# A helical minibinder against a SWIB domain-containing protein

The surface covered by the binder ran from an exposed loop, rich in aromatic and basic side chains, across a largely hydrophobic patch formed by helices, to a further basic loop. It belonged to a SWIB domain-containing protein from Rhodosorus marinus.

Target sequence: MNSVLSKVSRVASPAYSGHVRNLARGADKSGSAFYKTYELKPEMASFLGQSSMTSQAALKALYDYINANGLRSGKTITCDSKLKAISGKTEMTPPDVMKMMWQNLVR

Starting binder, 74 residues: QKKKIKILSKILKILNKIILEIEDEIDRLEEEGSEESEKKIKILEKILRILEKIFEKLMMMYFLAKWEEEEENQ

Predicted structure:
């Protein structure tokens, strides 16, 4: 992603990566961001380390975090302090993860 | 499980394309700015909300299927 961030930004404010280009609208539908990109709410953005993502990427990142930290047992997810801060729950199910993801995307 | 995941993935891709096409049509109609275009935008926005809800439900089904596959395979 680093080299893509430096791609030709002729009139770029530091915070406006891709925004000036109307990324989703002006792009070739078959080739550019082939899924819709969402801004992440601040808590989720800090947690995932990105300010915008597709819903698929955000869900994958949450799923990978849960697995990498050993938080799942069957269909139950035991929230660590970071997930509890975002979800407000001590335990989640897979549907809860999906709901939390959608609630933290700016639509 | 693998067949369900593949079917859901295909449906999600198609639905995503339709959603993006509707968003593009709304953008075009906003540029026109006519009273007739505003009426069409309202209809398309209602359709878009319905399609987005369907997308969320299908994405949930996809996620659950992936979750169950991971449990089986370790």
């Amino acid at each position: 992603m680093n080299s893509v961030l430096s791609k030709v930004s002729r009139v770029a404010s530091p915070a406006y990566s891709g925004h000036v280009r109307n990324l989703a609208r002006g792009a070739d539908k078959s080739g550019s961001a082939f899924y819709k990109t969402y801004e992440l709410k601040p808590e989720m953005a800090s947690f995932l380390g990105q300010s915008s993502m597709t819903s698929q990427a955000a869900l994958k990142a949450l799923y990978d975090y849960i697995n990498a930290n050993g938080l799942r047992s069957g269909k139950t997810i035991t929230c660590d302090s970071k997930l509890k801060a975002i979800s407000g729950k001590t335990e989640m199910t897979p549907p809860d993860v999906m709901k939390m993801m959608w609630q933290n995307l700016v639509r | 499980q693998k067949k369900k995941i593949k079917i859901l993935s295909k449906i999600l891709k198609i639905l995503n394309k339709i959603i993006l096409e509707i968003e593009d049509e709304i953008d075009r109609l906003e540029e026109e700015g006519s009273e007739e275009s505003e009426k069409k935008i309202k209809i398309l926005e209602k359709i878009l909300r319905i399609l987005e809800k369907i997308f969320e439900k299908l994405m949930m089904m996809y996620f659950l299927a992936k979750w169950e596959e991971e449990e089986e395979n370790q």

The binder's first helix lay along target Phe34, Tyr35 and Lys36. Its second crossed target Leu59, Tyr63, Met98 and Trp102 and ended near Arg72. All structures and outcomes were computed, not measured. Each round applied one or more swaps to the working design, the best binder up to that point.

## 1. E23D

Predicted affinity after E23D stood below that of the working design. Binder Glu23 had rested against target Lys36 in a salt bridge. Aspartate, one methylene shorter, paired with target Arg21 instead as the binder shifted, and the new pairing apparently did not make up for the old.

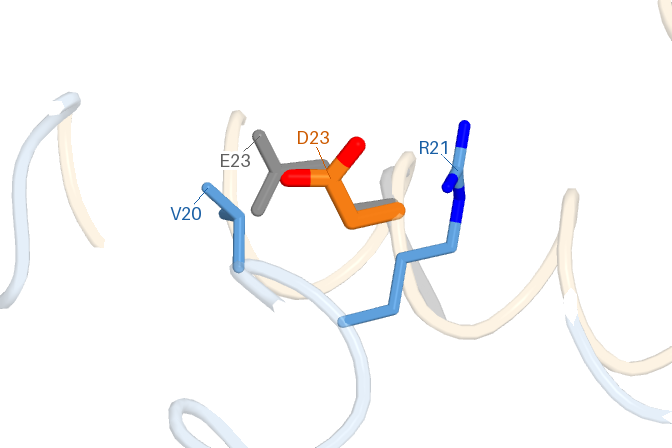
E23D near target Val20 and Arg21, with the old binder laid onto the new pose, the old side chain in gray, the new in orange and target residues in blue. The close-ups each come from a single predicted structure, whose polar contacts are dashed; a bond that most other predictions lack is treated as absent in the text.

## 2. E23L

The E23L variant was predicted to perform far worse than the working design. Leucine has no charge to offer target Lys36, which may explain the loss, but the complex could not be modelled reliably enough to assign new contacts.

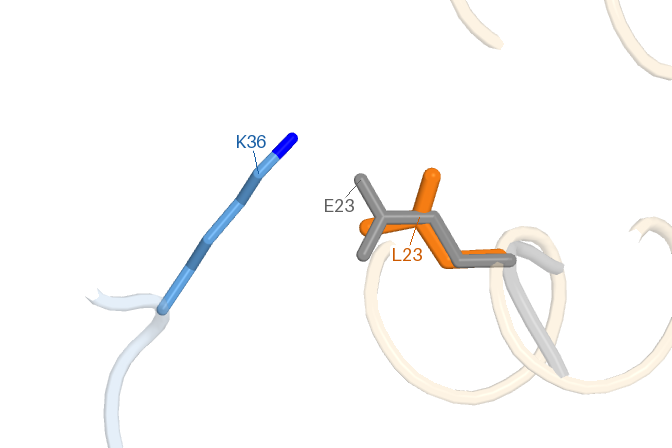
E23L beside target Lys36, with the variant laid onto the earlier pose.

## 3. M59L

The prediction classed M59L as affinity-enhancing. In the second helix, binder Met59 had touched target Ser55, Gln56, Leu59, Met98 and Trp102. Leucine kept only the hydrophobic partners, and the binder repositioned. A compact, less flexible side chain may have suited this nonpolar patch better. The variant became the working design.

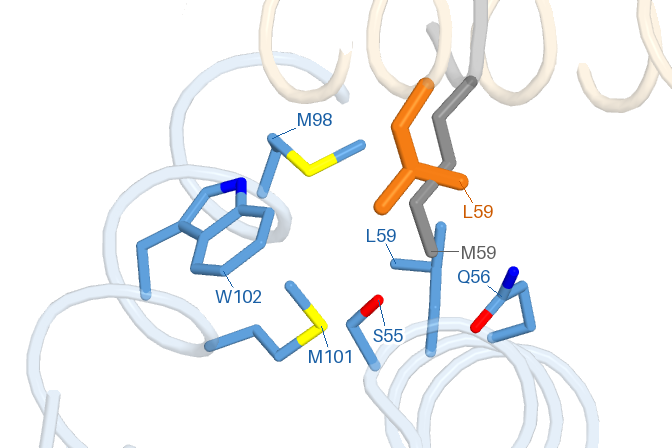
M59L among target Leu59, Met98 and Trp102.

## 4. L20V/E30D/L59F

For L20V/E30D/L59F, binding was expected to be weaker than the working design's. Binder Leu20 had lain against target Phe34, Tyr35 and Lys36, whereas the shorter valine held no lasting contact. Binder Phe59 extended to target Ser55 and Gln56, and in the altered pose binder Asp30 and Glu38 paired with target Arg21. The lost loop packing may have outweighed these additions, though no swap was tested alone.

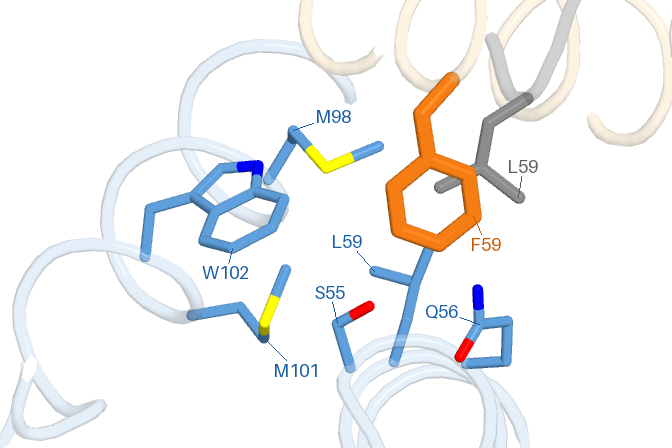
L59F with target Ser55, Gln56, Leu59, Met98 and Trp102.

## 5. N16H/F55L

Modelled affinity after N16H/F55L fell far below the working design's. Histidine at binder position 16 still touched target Phe34 and Tyr35 but lacked asparagine's hydrogen bond to the Lys36 backbone. Binder Leu55 only grazed target Trp102, where phenylalanine had rested against the ring. Both helices thus gave up a hold as the pose changed, and either loss could have been responsible.

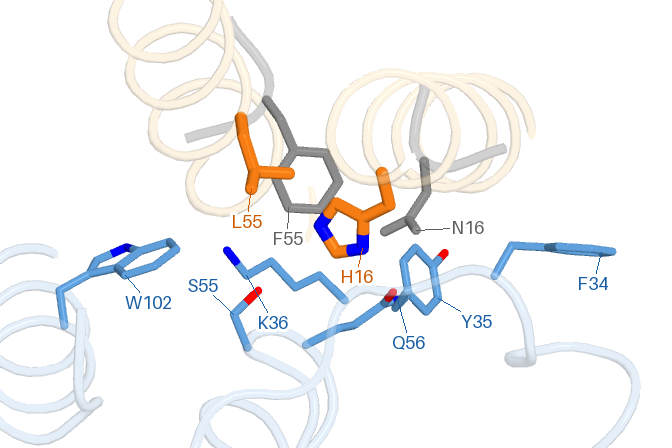
N16H/F55L with target Phe34, Tyr35, Lys36 and Trp102.

## 6. K17R/K66L

In the prediction, K17R/K66L performed far better than the working design. Binder Lys17 had simply touched target Phe34. Arginine, whose flat guanidinium group both donates hydrogen bonds and lies well against rings, bonded to the Phe34 backbone and also reached Tyr35. Binder Lys66 had scarcely met target Tyr63, while leucine settled against Tyr63 and Lys60, removing a positive charge from near that lysine.

The binder also moved, bringing its Ser9 and Leu12 to target Gln56. Both swaps were carried forward, with the credit undivided.

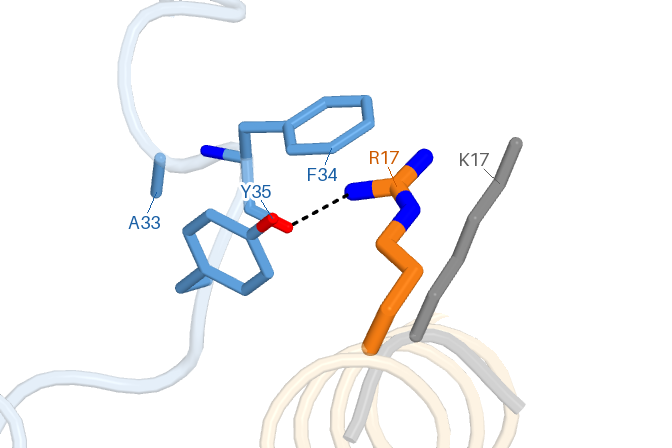
K17R beside target Ala33, Phe34 and Tyr35.

## 7. E23D/E56R/E68K

The E23D/E56R/E68K mutant was computed to be strongly affinity-reducing. Binder Asp23 lost the salt bridge to target Lys36. Binder Glu56 had paired with target Arg107, and arginine, although it touched target Trp102, placed like charges together. Position 68 stayed clear of the target. Losing both ion pairs probably contributed, and the displaced binder also forfeited the Ser9 and Leu12 contacts with target Gln56.

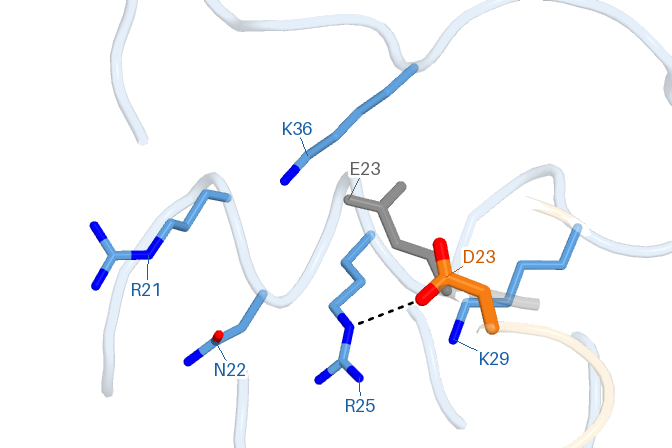
E23D with target Arg21, Arg25 and Lys36.

## 8. E23D/Y62W

Weaker binding than the working design's was expected for E23D/Y62W. Binder Trp62 kept tyrosine's contact with target Gln56 and added target Leu59, but binder Asp23 had no stable partner. Binder Asp27 paired with target Arg25 in the shifted pose, while binder Arg17 left target Tyr35. The missing Lys36 salt bridge was a plausible cause, as in round 1.

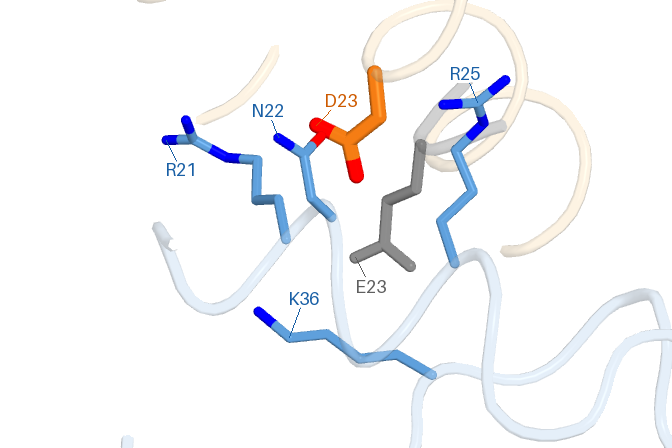
E23D near target Arg25 and Lys36.

## 9. E23D/K40R/Y62W

Predicted affinity after E23D/K40R/Y62W also stood below the working design's. Neither lysine nor arginine at binder position 40 engaged the target. Binder Trp62 again reached target Gln56 and Leu59, and binder Asp23 merely brushed target Lys36, so the added swap changed little from round 8.

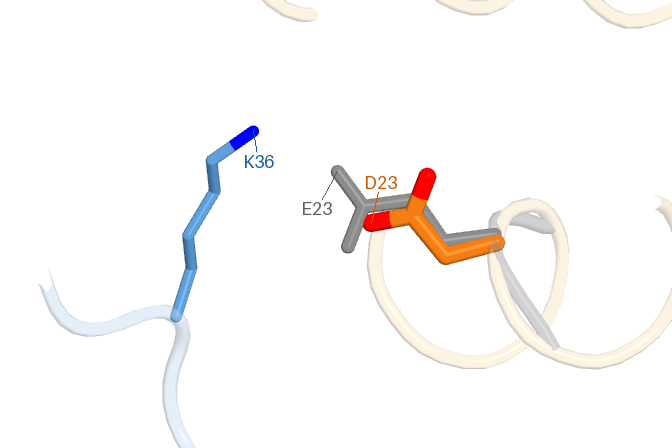
E23D beside target Lys36, with the old binder laid onto the new pose.

## 10. L12I/D24Y/Y62W

The L12I/D24Y/Y62W variant was modelled as performing better than the working design. Binder Ile12 retained leucine's contact with target Gln56. Where binder Asp24 had been idle, tyrosine touched target Gly31 and hydrogen-bonded to the Ala33 backbone, as binder Arg17 now did too. The broad indole of binder Trp62 covered target Gln56, Leu59 and Lys60.

This time binder Glu23 remained and the pose held, which may have let the tryptophan's extra surface count. No swap was isolated, and all three entered the working design.

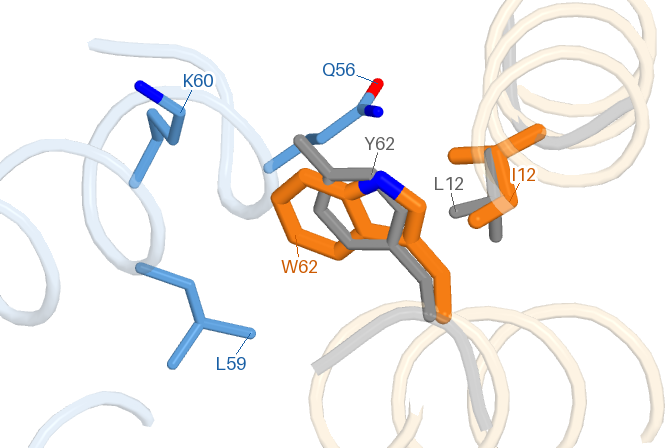
Y62W and L12I with target Gln56, Leu59 and Lys60.

## 11. Y24W/F55Q/F63K

Computation placed Y24W/F55Q/F63K as strongly affinity-reducing. No trustworthy pose emerged, so the cause was uncertain. Binder Phe63 had sat among target Leu59, Tyr63, Pro94 and Val97, where a charged lysine would be costly to bury. This made it a likelier culprit than the swaps at binder Tyr24, by the loop, or Phe55, which had only skimmed the target.

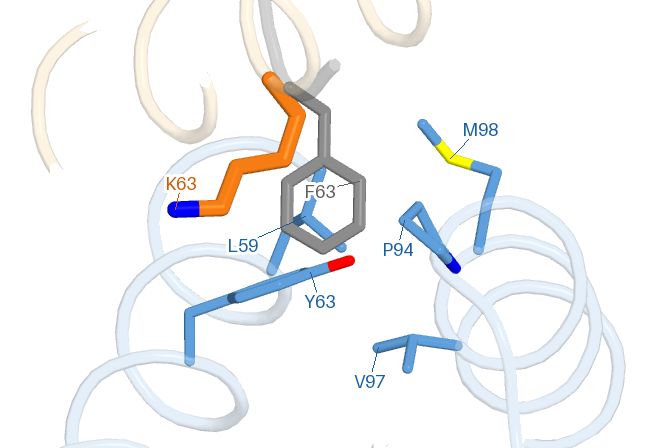
F63K among target Leu59, Tyr63, Pro94, Val97 and Met98.

## 12. L66V

For L66V, binding was expected to be far weaker than the working design's. Binder Val66 still touched target Tyr63, but the backbone hydrogen bond to that residue disappeared. The pose changed, and distant contacts from binder Ser9, Asn16 and Arg17 were lost. Valine is shorter, β-branched and less suited to helices, so leucine may have been setting the seat of the whole binder.

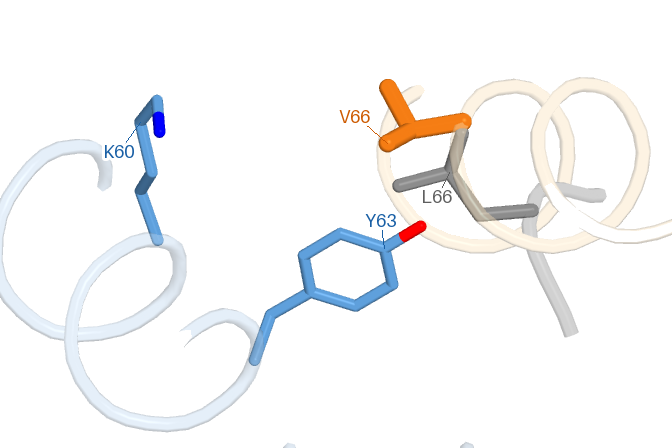
L66V beside target Lys60 and Tyr63.

## 13. R17I/E23Q/L59I

Computed affinity after R17I/E23Q/L59I lay far below the working design's. Binder Ile17 made none of arginine's contacts with target Ala33, Phe34 and Tyr35. Neutral Gln23 on the binder could not form the salt bridge to target Lys36, and binder Ile59 lost target Leu59 and Trp102. With several holds weakened and the binder displaced, no single swap could be blamed.

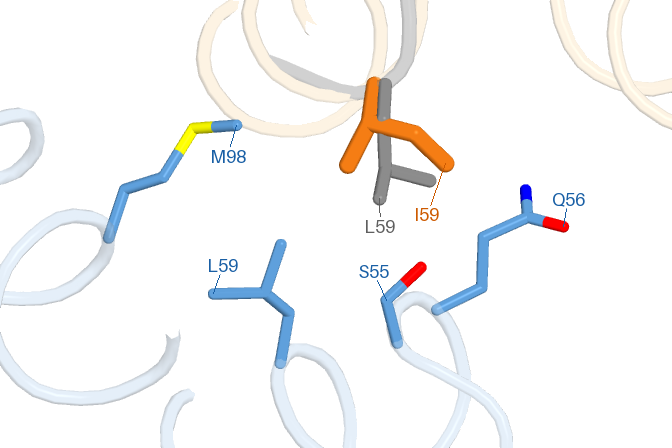
L59I with target Gln56, Leu59 and Met98, the old binder laid onto the new pose.

## 14. I12V/E70L/E71F

The I12V/E70L/E71F variant was predicted to perform on par with the working design. Binder Val12 and Leu70 kept their predecessors' contacts with target Gln56 and Arg72, respectively. Binder Phe71 exchanged a salt bridge to target Arg72 for packing against Arg72, Gly74 and Lys75. This end of the interface seemed tolerant, but the swaps were not retained.

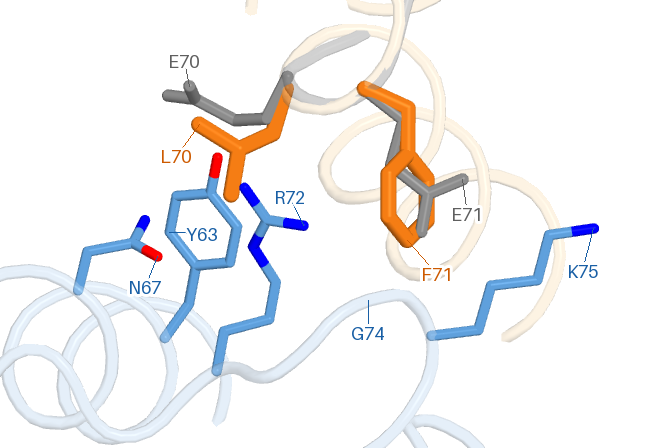
E71F and E70L near target Arg72, Gly74 and Lys75, with the old binder laid onto the new pose.

## 15. E23D/E71R

The E23D/E71R mutant came out as affinity-neutral in the prediction and was not adopted. Binder Arg71 gave up the salt bridge to target Arg72 at no evident cost. Unlike in earlier rounds, binder Asp23 kept its bridge to target Lys36, suggesting that the ion pair mattered more than which acid supplied it.

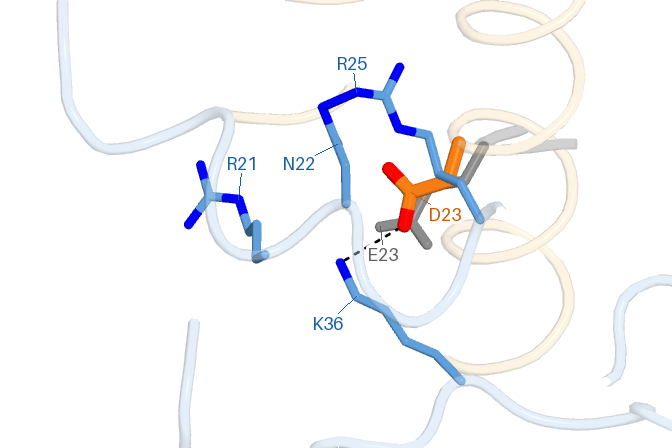
E23D with target Arg25 and Lys36.

## 16. I12Q/E70W

Much weaker binding than the working design's was expected for I12Q/E70W. Binder Gln12 made only glancing contact with target Gln56, where isoleucine had packed. Binder Trp70 added target Tyr63 and Asn67 to glutamate's contact with Arg72. However, the binder moved, and its Arg17 and Leu20 lost part of their grip on the target loop. Either swap might have unseated it.

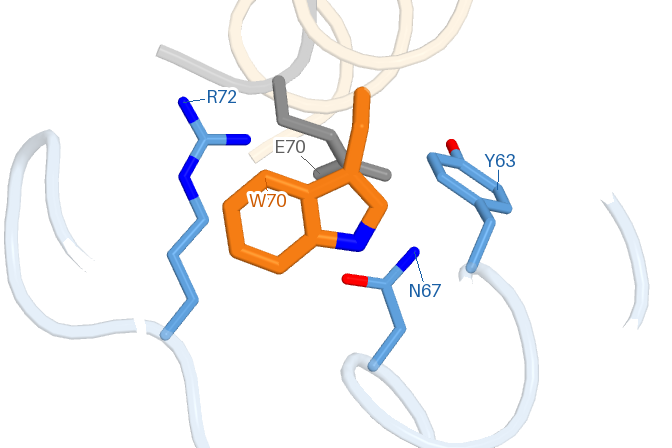
E70W with target Tyr63, Asn67 and Arg72.

## 17. L20W/E71W

Modelled affinity after L20W/E71W stood level with that of the working design, which was kept. Binder Trp20 held target Phe34 and Tyr35 but not leucine's contacts with Ala33 and Lys36. Binder Trp71 traded the salt bridge with target Arg72 for contact with Lys75. The larger rings appeared to be accommodated without benefit.

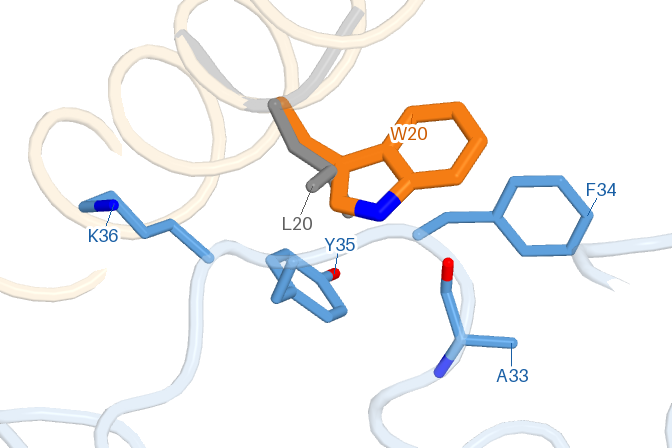
L20W beside target Ala33, Phe34, Tyr35 and Lys36, with the old binder laid onto the new pose.

## 18. E23Y/Y24G

E23Y/Y24G was predicted to perform far worse than the working design. Binder Tyr23 lost the bridge to target Lys36 and hardly reached Arg25. Binder Gly24 lost tyrosine's contacts with target Gly31 and Ala33, and binder Asn16 and Arg17 loosened their hold on the loop. Beyond the missing charge, glycine may have weakened the first helix.

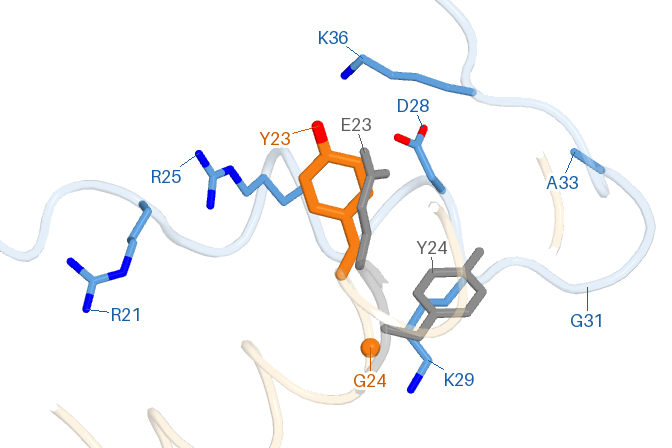
E23Y/Y24G with target Arg25, Gly31, Ala33 and Lys36.

## 19. Y24M

The prediction classed Y24M as affinity-neutral, leaving the working design unchanged. Binder Met24 made no persistent contact, and binder Arg17 and Leu20 also lost touch with target Ala33. Tyrosine's contacts with that end of the loop therefore seemed dispensable.

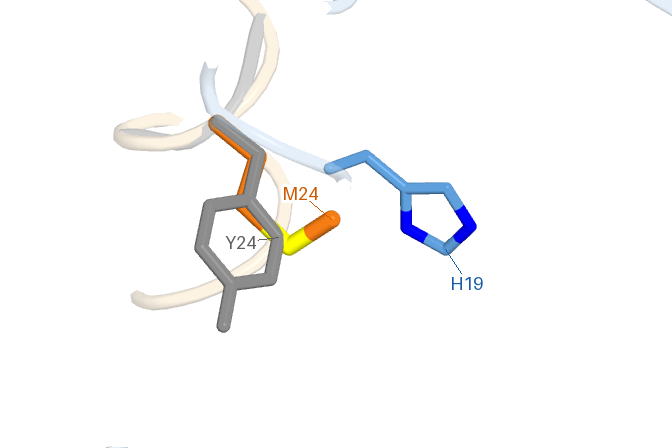
Y24M with target His19, the old binder laid onto the new pose.

## The resulting design

The best design overall was that of round 10, carrying L12I/R17 from K17R/D24Y/M59L/Y62W/K66L. Its interface was modelled with confidence, and it was predicted to bind far better than the starting binder.

Final sequence: QKKKIKILSKIIKILNRIILEIEYEIDRLEEEGSEESEKKIKILEKILRILEKIFEKLLMMWFLALWEEEEENQ

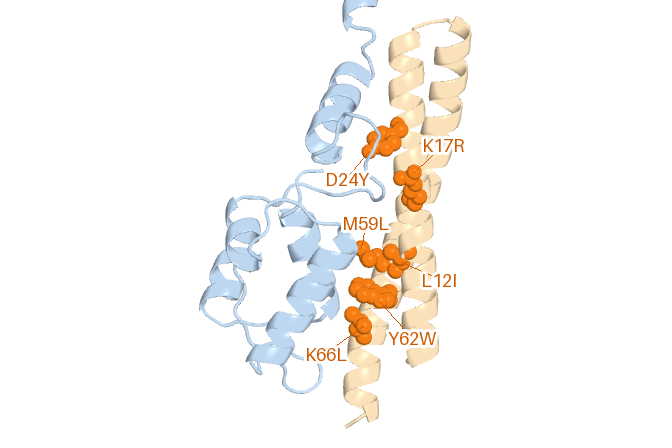
The final complex, with the target in pale blue, the binder in pale orange and side chains that differ from the start as orange spheres.

## What the target asks of a binder

On the second helix, the predictions favored a hydrophobic face. Leu59 suited target Leu59, Met98 and Trp102, and Leu66 suited target Tyr63. Binder Trp62, Phe63 and Trp67 completed that face, though their separate contributions were not established. Binder Glu56 complemented target Arg107.

On the first helix, they favored binder Asn16 and Arg17 as hydrogen-bonding partners for the backbone of the target's Phe34 to Lys36 loop, with a sizeable hydrophobic residue at position 20 and a nonpolar one at 12. Position 23 called for an acid able to reach target Lys36, most reliably glutamate. Binder positions 24 and 71 were more permissive.

The predictions disfavored an uncharged residue at binder position 23 and valine at 66. Less certainly, because these came with other swaps, they disfavored lysine at 63, arginine at 56 and glycine at 24. Extra contacts at one site were no advantage when the binder lost its hold on the loop.